The target is a bacterial phosphonate-transporting ATPase, possibly a single domain of it.

Target sequence: MFKVENVSLLYDLDKEDKTHALTHINLEIKEGQFYGILGPSGSGKSSLLYLLSGIQKPTSGKVYYKGAVLSEMEEEALAAIRLKEFGFVFQKHFLIPYMDVLHNTLVPLNSKKPDDVEKAKNLLERLGLERELKKKPYELSGGQCQRVAVARALINEPKVLFADEITASLDHKAASSVMELLEEIKAQTTILFVTHDETKIAMADEMIYLREGQLGGDKDED

Starting minibinder sequence: DKEDKKLKKDLYKLLKEILGKKISPEKAEDLLEILFDLFDKVPNDKIRQLIYIIIIMLEIVQHQ

The two are predicted to dock like this:
């Protein structure tokens, strides 16, 4: 699905404080697996998600998505991939404030078809939001808003879900509902899940360890 | 359709600027309000979906 070919990423190239976010990354992401992305703060975990989604161009090397080099694509083509094939859930979420939970969930489809509405309701029920369908974002907790963002990211049945610390602010029951849903869909949706919470390791099919912008097997991290 | 083509062009330009990561938190809030209002008023489904992607990209770059 993805191939990362000798990628390095430098931030602030025009400033005195040059930082290597990623160095000589070689990686292959296979379809239908749950990847846990782990490492200390500042190790490059989010930068790897930005590269794989085409949000951040590499300083050197290439990222392939289904054989196409992301950095060589026109922005219109890449935006179409993000809409149709990618789902995004990051810690900060911009729900549309005048739309209720159900309609926010349906935004990526922009559909009023009964089948799509029913799919959205089922997804929200799986996330424990069946009583919140007609509420607006200002009537929700941060954790409820986060779960709406999860539903919104999944409604288009993406091929890839980019998830960055999405359970960090959730209570145990809400986090379990999210993780159970992700486990059920991983056969159809490749999941790239960044977390610092080592309890998530047991749920992933594959692990990607990052330290100081490099891949490694730092199981006995000091 | 002619207005839609111009709007799409302007939105792709905006997307490039957002991905350049040169937007202050204050400008990001102003931009979100404009994007939310535009989403409500624009009837074209493909343009509404493009506005959604721009909102998501703005969310992600503001997370950094």
């Amino acid at each position: 699905m993805f191939k990362v070919e000798n990628v390095s990423l430098l931030y602030d190239l025009d400033k005195e404080d040059k930082t290597h976010a990623l160095t000589h990354i070689n990686l292959e992401i296979k379809e239908g697996q749950f990847y846990g992305i782990l490492g200390p703060s500042g190790s490059g975990k989010s930068s790897l998600l930005y590269l794989l989604s085409g949000i951040q161009k590499p300083t050197s090397g290439k990222v392939y998505y289904k054989g196409a080099v992301l950095s060589e694509m026109e922005e219109e083509a890449l935006a179409a991939i993000r809409l149709k094939e990618f789902g995004f859930v990051f810690q900060k979420h911009f729900l549309i404030p005048y739309m209720d939970v159900l309609h926010n969930t349906l935004v990526p489809l922009n559909s009023k078809k009964p089948d799509d509405v029913e799919k959205a309701k089922n997804l929200l029920e799986r996330l424990g939001l069946e009583r919140e369908l007609k509420k607006k974002p200002y009537e929700l907790s941060g954790g409820q808003c986060q779960r709406v963002a999860v539903a919104r990211a999944l409604i288009n049945e993406p091929k890839v879900l980019f998830a960055d610390e999405i359970t960090a602010s959730l209570d145990h029951k809400a986090a379990s509902s999210v993780m159970e849903l992700l486990e059920e869909i991983k056969a159809q949706t490749t999941i790239l899940f960044v977390t610092h919470d080592e309890t998530k390791i047991a749920m992933a099919d594959e692990m990607i360890y990052l330290r100081e912008g490099q891949l490694g097997g730092d199981k006995d991290e000091d | 359709d002619k207005e839609d083509k111009k709007l799409k062009k302007d939105l792709y330009k905006l997307l490039k600027e957002i991905l350049g990561k040169k937007i202050s938190p204050e400008k990001a809030e102003d931009l979100l309000e404009i994007l939310f209002d535009l989403f409500d008023k624009v009837p074209n489904d493909k343009i509404r979906q493009l506005i959604y992607i721009i909102i998501i990209m703005l969310e992600i770059v503001q997370h950094q």

All structures and binding effects described here come from computation rather than measurement.

The first variant changes L to W at position 32, in the binder's second helix, where the leucine rests against target F94. Predicted affinity falls. The tryptophan still meets F94, but binder F36 loses target L95, binder E59 loses target K92, and binder K16 loses target E75. The larger ring probably unsettles its surroundings without finding a new partner. The starting design remains the baseline.

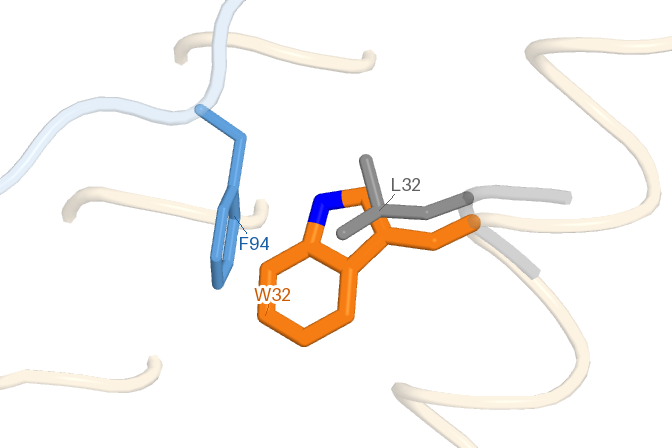
L to W at position 32 beside target F94, with the old side chain in gray, the new one in orange and the target in blue. Each close-up shows one of several predicted models, with close polar atoms joined by dashes; the text goes by what most predictions agree on, which may be fewer bonds.

The next edit is E to V at position 59, in the third helix. This glutamate lies along target K92, H93 and F94, hydrogen bonds to the F94 backbone and forms a salt bridge with target R152. The edit is predicted to be neutral and is not kept. Valine retains only F94, which binder Y52 and I56 now also reach, while a few contacts elsewhere lapse. New nonpolar packing may offset the lost polar bonds.

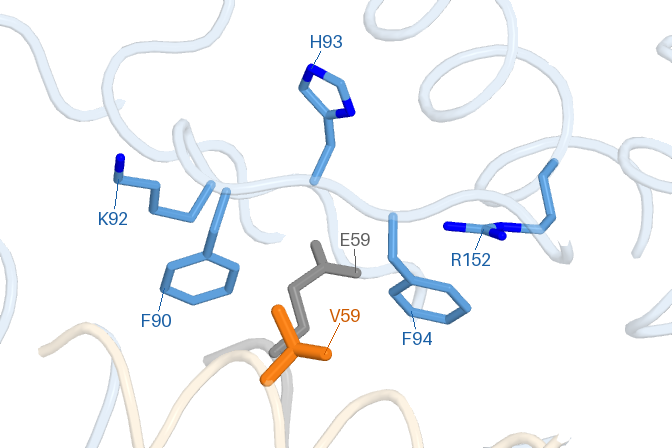
E to V at position 59, with target F90, K92, H93, F94 and R152.

One variant combines Y to F at position 12 with L to F at position 58. The tyrosine, in the first helix, contacts target E76, and the leucine, in the third, only grazes target F94. Predicted binding is essentially unchanged, so the baseline stands. Binder F12 touches target E75 and E76, binder F58 leans on F94, and binder K8 gains a salt bridge with E76, although binder L15 loses E75. The tyrosine hydroxyl looks dispensable, but opposing effects of the two edits could cancel.

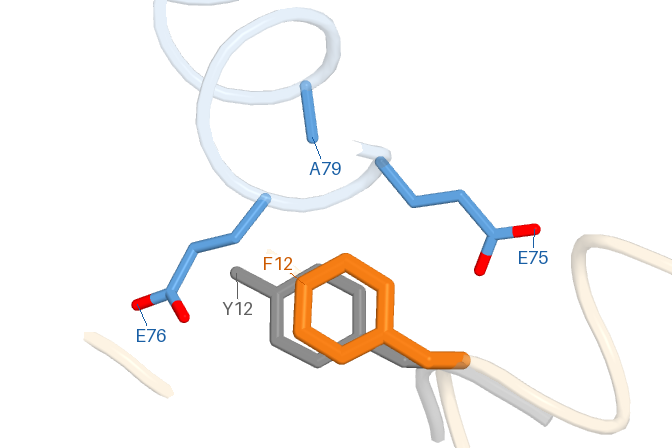
Y to F at position 12, with target E75, E76 and A79.

At position 15, L to K replaces a first-helix leucine that sits against target E75. Computed binding goes down sharply, and the binder can no longer be placed reliably on the target. A lysine near a glutamate may seem attractive, but this leucine probably supplies nonpolar packing, within the binder or at the interface, that a charged side chain cannot replace.

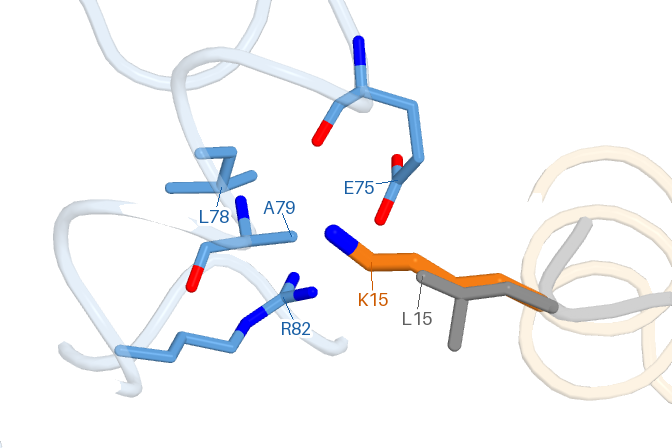
L to K at position 15, laid onto the earlier design's pose, with target E75, L78, A79 and R82.

I to V at position 53 shortens a third-helix side chain that touches target R82 and L83. Predicted affinity holds about level, and the edit is set aside. Valine keeps L83 but lets go of R82. Elsewhere, binder E59 gains a hydrogen bond to the target H93 backbone and binder L15 loses target E75. The isoleucine's extra carbon appears to matter little.

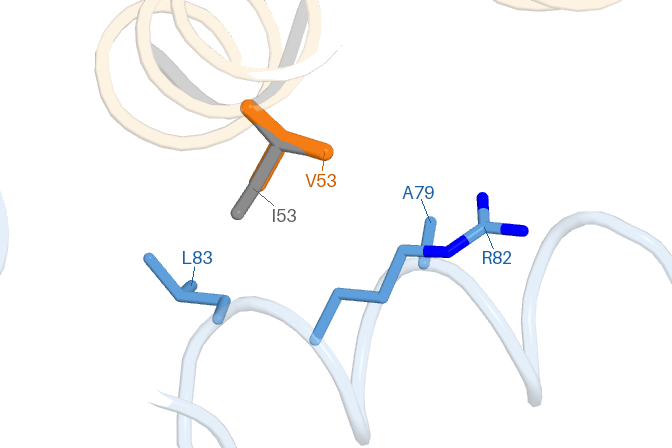
I to V at position 53, with target A79, R82 and L83.

I to D at position 53 puts a charge in place of that same isoleucine against target R82 and L83. This too is predicted to be neutral, and the baseline keeps isoleucine. The aspartate trades the packing for a salt bridge with R82, while binder E59 shifts its hydrogen bond from the backbone of target F94 to that of H93. Arginine offers both a hydrocarbon stem and a charged tip, which may help explain this position's tolerance.

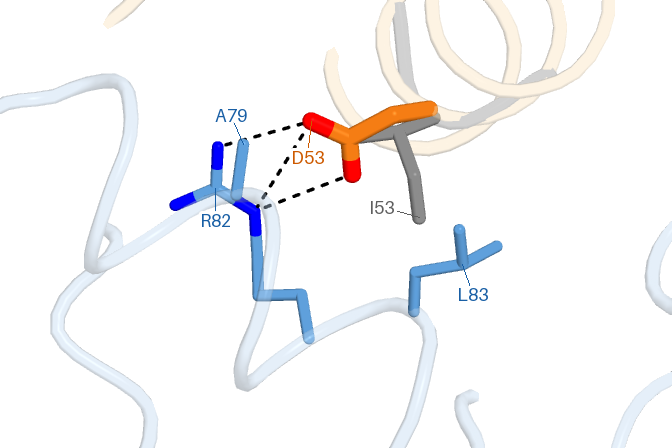
I to D at position 53, with target A79, R82 and L83.

Back in the first helix, L to D at position 19 alters a residue in only light contact with target I55, E75 and R82. Predicted binding is reduced. This aspartate also forms a salt bridge with R82, but it lies close to the negative E75, and binder K16 loses its contact with E75. Repulsion and the loss of a nonpolar side chain likely outweigh the new pairing.

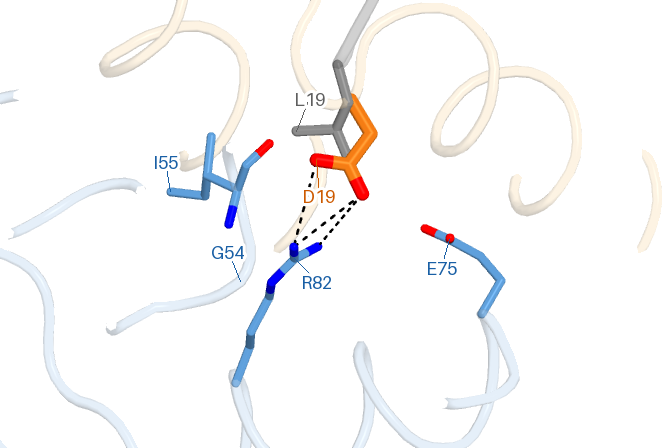
L to D at position 19, with target G54, I55, E75 and R82.

Another variant pairs K to R at position 16 with I to T at position 55. The lysine, in the first helix, touches target E75, and the isoleucine, in the third, touches target F94. Predicted affinity falls steeply, and no dependable binding arrangement emerges. Arginine preserves the charge, whereas threonine brings a hydroxyl to a nonpolar contact. That makes position 55 the likelier cause, though the edits are not tested separately.

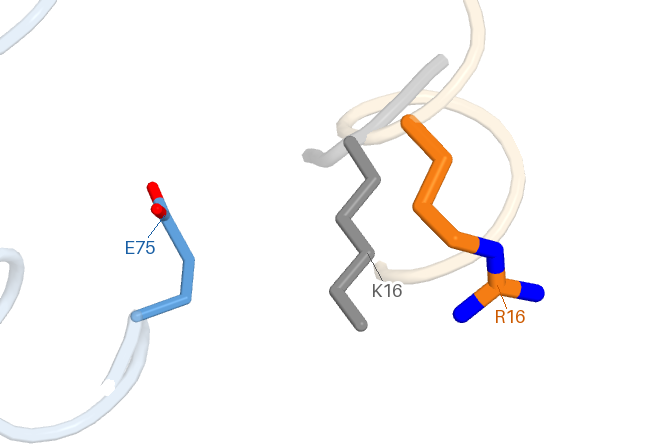
K to R at position 16, with target E75.

F to P at position 36 replaces a second-helix ring that spans target L95, I96 and P97, at a residue whose backbone hydrogen bonds to target Y98. The edit is predicted to be deleterious. Proline keeps the hydrogen bond and touches target F94, but gives up the ring's contacts. Binder F39 also loses target I96, and binder D40 loses its backbone hydrogen bond to Y98. Proline is probably too small to cover this loop and may distort the helix.

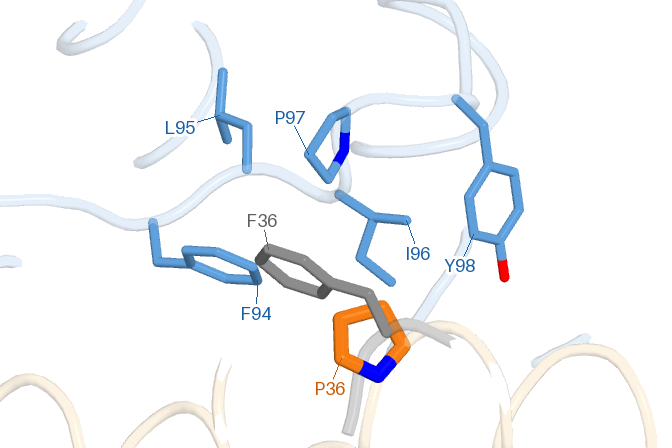
F to P at position 36, with target F94, L95, I96, P97 and Y98.

F to M at position 36 comes together with Y to R at position 52. The phenylalanine covers target L95 through P97, while the tyrosine, in the third helix, contacts target L83, V107, P108 and R152. Computed binding goes down by a wide margin, and the binder adopts a different pose. Binder M36 now meets target E75, while binder R52 hydrogen bonds to target Y11 and Q56 and lies against target Y50 and I55. Removing both rings, and bringing a positive charge toward R152, plausibly undermines the original fit, but neither edit can be singled out.

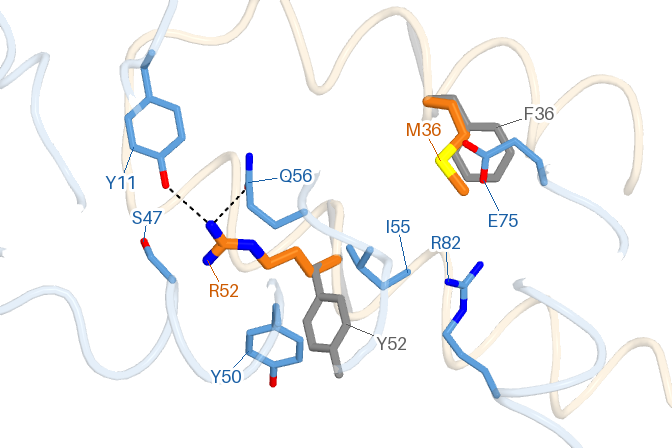
Y to R at position 52 and F to M at position 36, with the old binder laid onto the new pose, beside target Y11, S47, Y50, I55, Q56, E75 and R82.

K to A at position 16 and I to W at position 55 revisit the contacts with target E75 and F94, respectively. Predicted binding is greatly reduced. Alanine hardly reaches E75. Tryptophan spreads over target F94, L95 and I96, but binder L32 loses F94, binder F36 loses L95, and binder L15 loses E75. The big ring may crowd out its neighbours, although the missing lysine could also contribute.

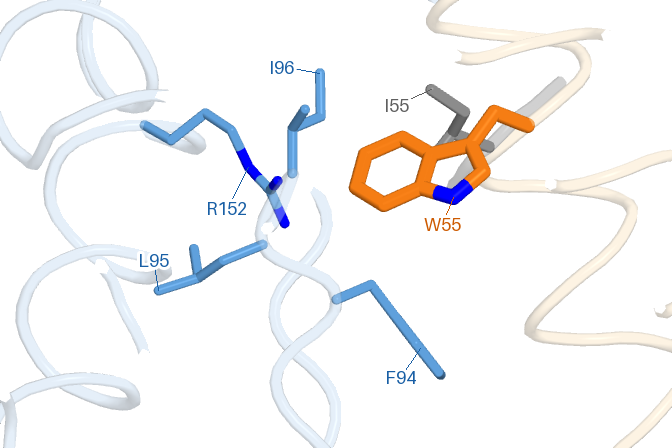
I to W at position 55, with target F94, L95, I96 and R152.

The next variant has Y to N at position 12 and L to W at position 32, whose original residues contact target E76 and F94, respectively. The pair is predicted to be strongly deleterious, and the binder's placement becomes uncertain. Tryptophan alone produces a smaller predicted loss, so asparagine appears to add to the damage. Given that phenylalanine is tolerated in the earlier pair, position 12 may need a sizeable ring.

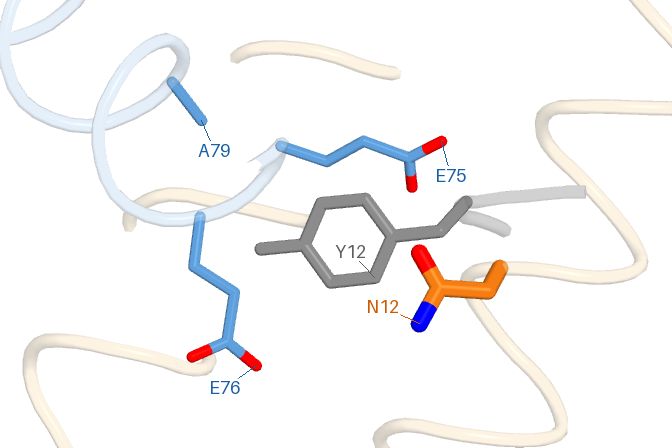
Y to N at position 12, with target E75, E76 and A79.

D to S at position 45 changes a third-helix residue that hydrogen bonds to target N110. Predicted affinity rises, and this variant becomes the baseline. Serine makes a hydrogen bond to the same partner, so the contacts do not explain the gain. One possibility is that a neutral hydroxyl sheds its surrounding water more cheaply than a carboxylate does.

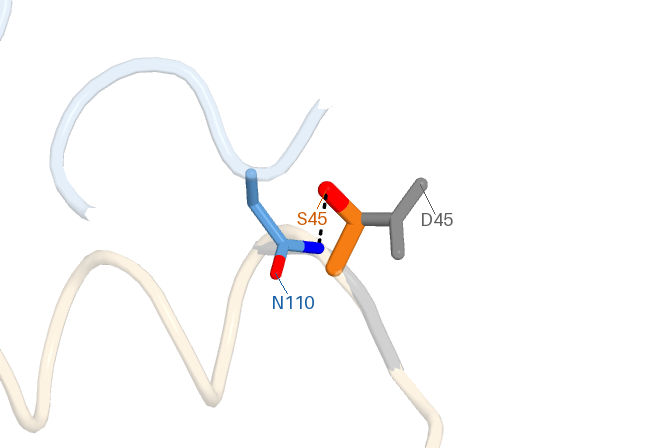
D to S at position 45, with target N110.

With S45 in place, Q to L at position 49 replaces a glutamine, one helical turn along, that touches target L83 and hydrogen bonds to the backbone of target P108 and L109. Computed binding goes down, so the glutamine stays. Leucine contacts L83, P108 and N110 of the target, but its side chain cannot hydrogen bond, and binder R48 stops resting against N110. The extra packing probably fails to compensate for the lost backbone bonds.

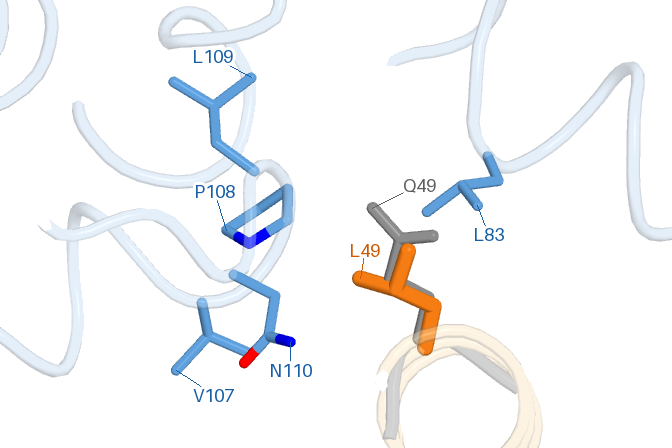
Q to L at position 49, with target L83, V107, P108, L109 and N110.

On the same baseline, K to I at position 21 accompanies H to M at position 63. Both lie in loops: the lysine has no consistent target contact, and the histidine only brushes target Q91 and K92. Predicted binding is improved, and both edits are kept. Binder I21 likewise finds no regular partner, while binder M63 settles against target F94. Binder I60 gains a backbone hydrogen bond to target Y50, and binder Q64 bonds to the target Q91 backbone. Some contacts lapse, including that of binder I55 with F94. Methionine may seat the binder's tail better, but an indirect effect of position 21 cannot be excluded.

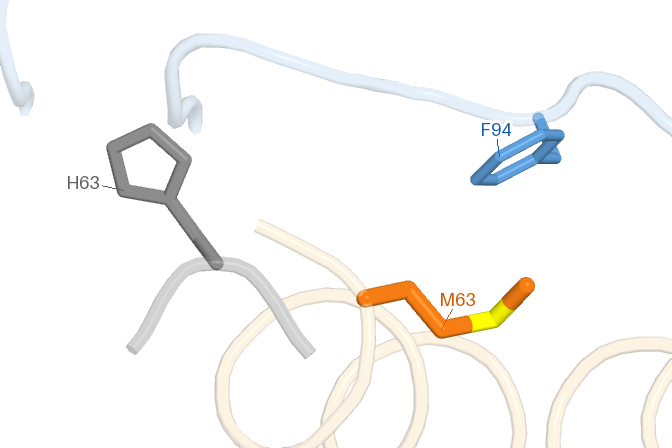
H to M at position 63, with the old binder laid onto the new pose, beside target F94.

The best design thus carries K to I at position 21, D to S at position 45 and H to M at position 63. Its interface is modelled with confidence, and its predicted binding is greatly improved over the start.

Final sequence: DKEDKKLKKDLYKLLKEILGIKISPEKAEDLLEILFDLFDKVPNSKIRQLIYIIIIMLEIVQMQ

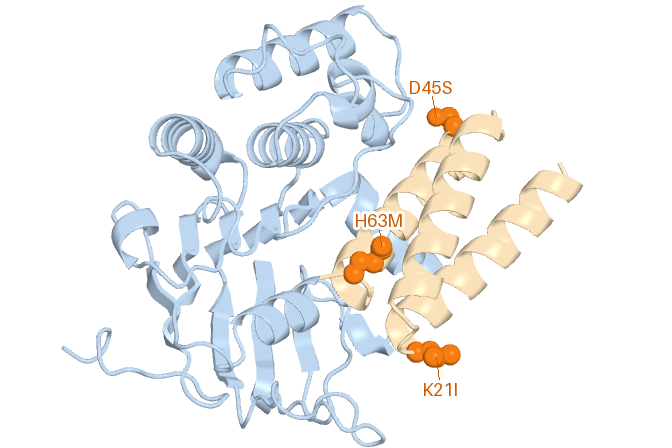
The final complex, with the target in pale blue, the binder in pale orange and side chains that differ from the start as orange spheres.

The predictions favor a binder that covers the target loop from F94 to Y98 with nonpolar side chains: leucine at 32, phenylalanine at 36 and, tentatively, methionine at 63. Binder Y52 sits by target V107, P108 and R152, and binder I56, M57 and I60 gather around target F88, although these last three are untested. Near target P108 through N110, hydrogen bonding is favored, with serine at 45 and glutamine at 49. The first helix appears to prefer an aromatic ring at 12 and leucines at 15 and 19, despite the acidic target residues nearby. Positions 53 and 59 are more forgiving.

The predictions argue against charges at 15 or 19, tryptophan at 32, proline at 36 and leucine at 49. They also disfavor replacing the rings at 36 and 52 together, or changing K16 and binder I55 together, though the individual effects within those pairs remain unresolved.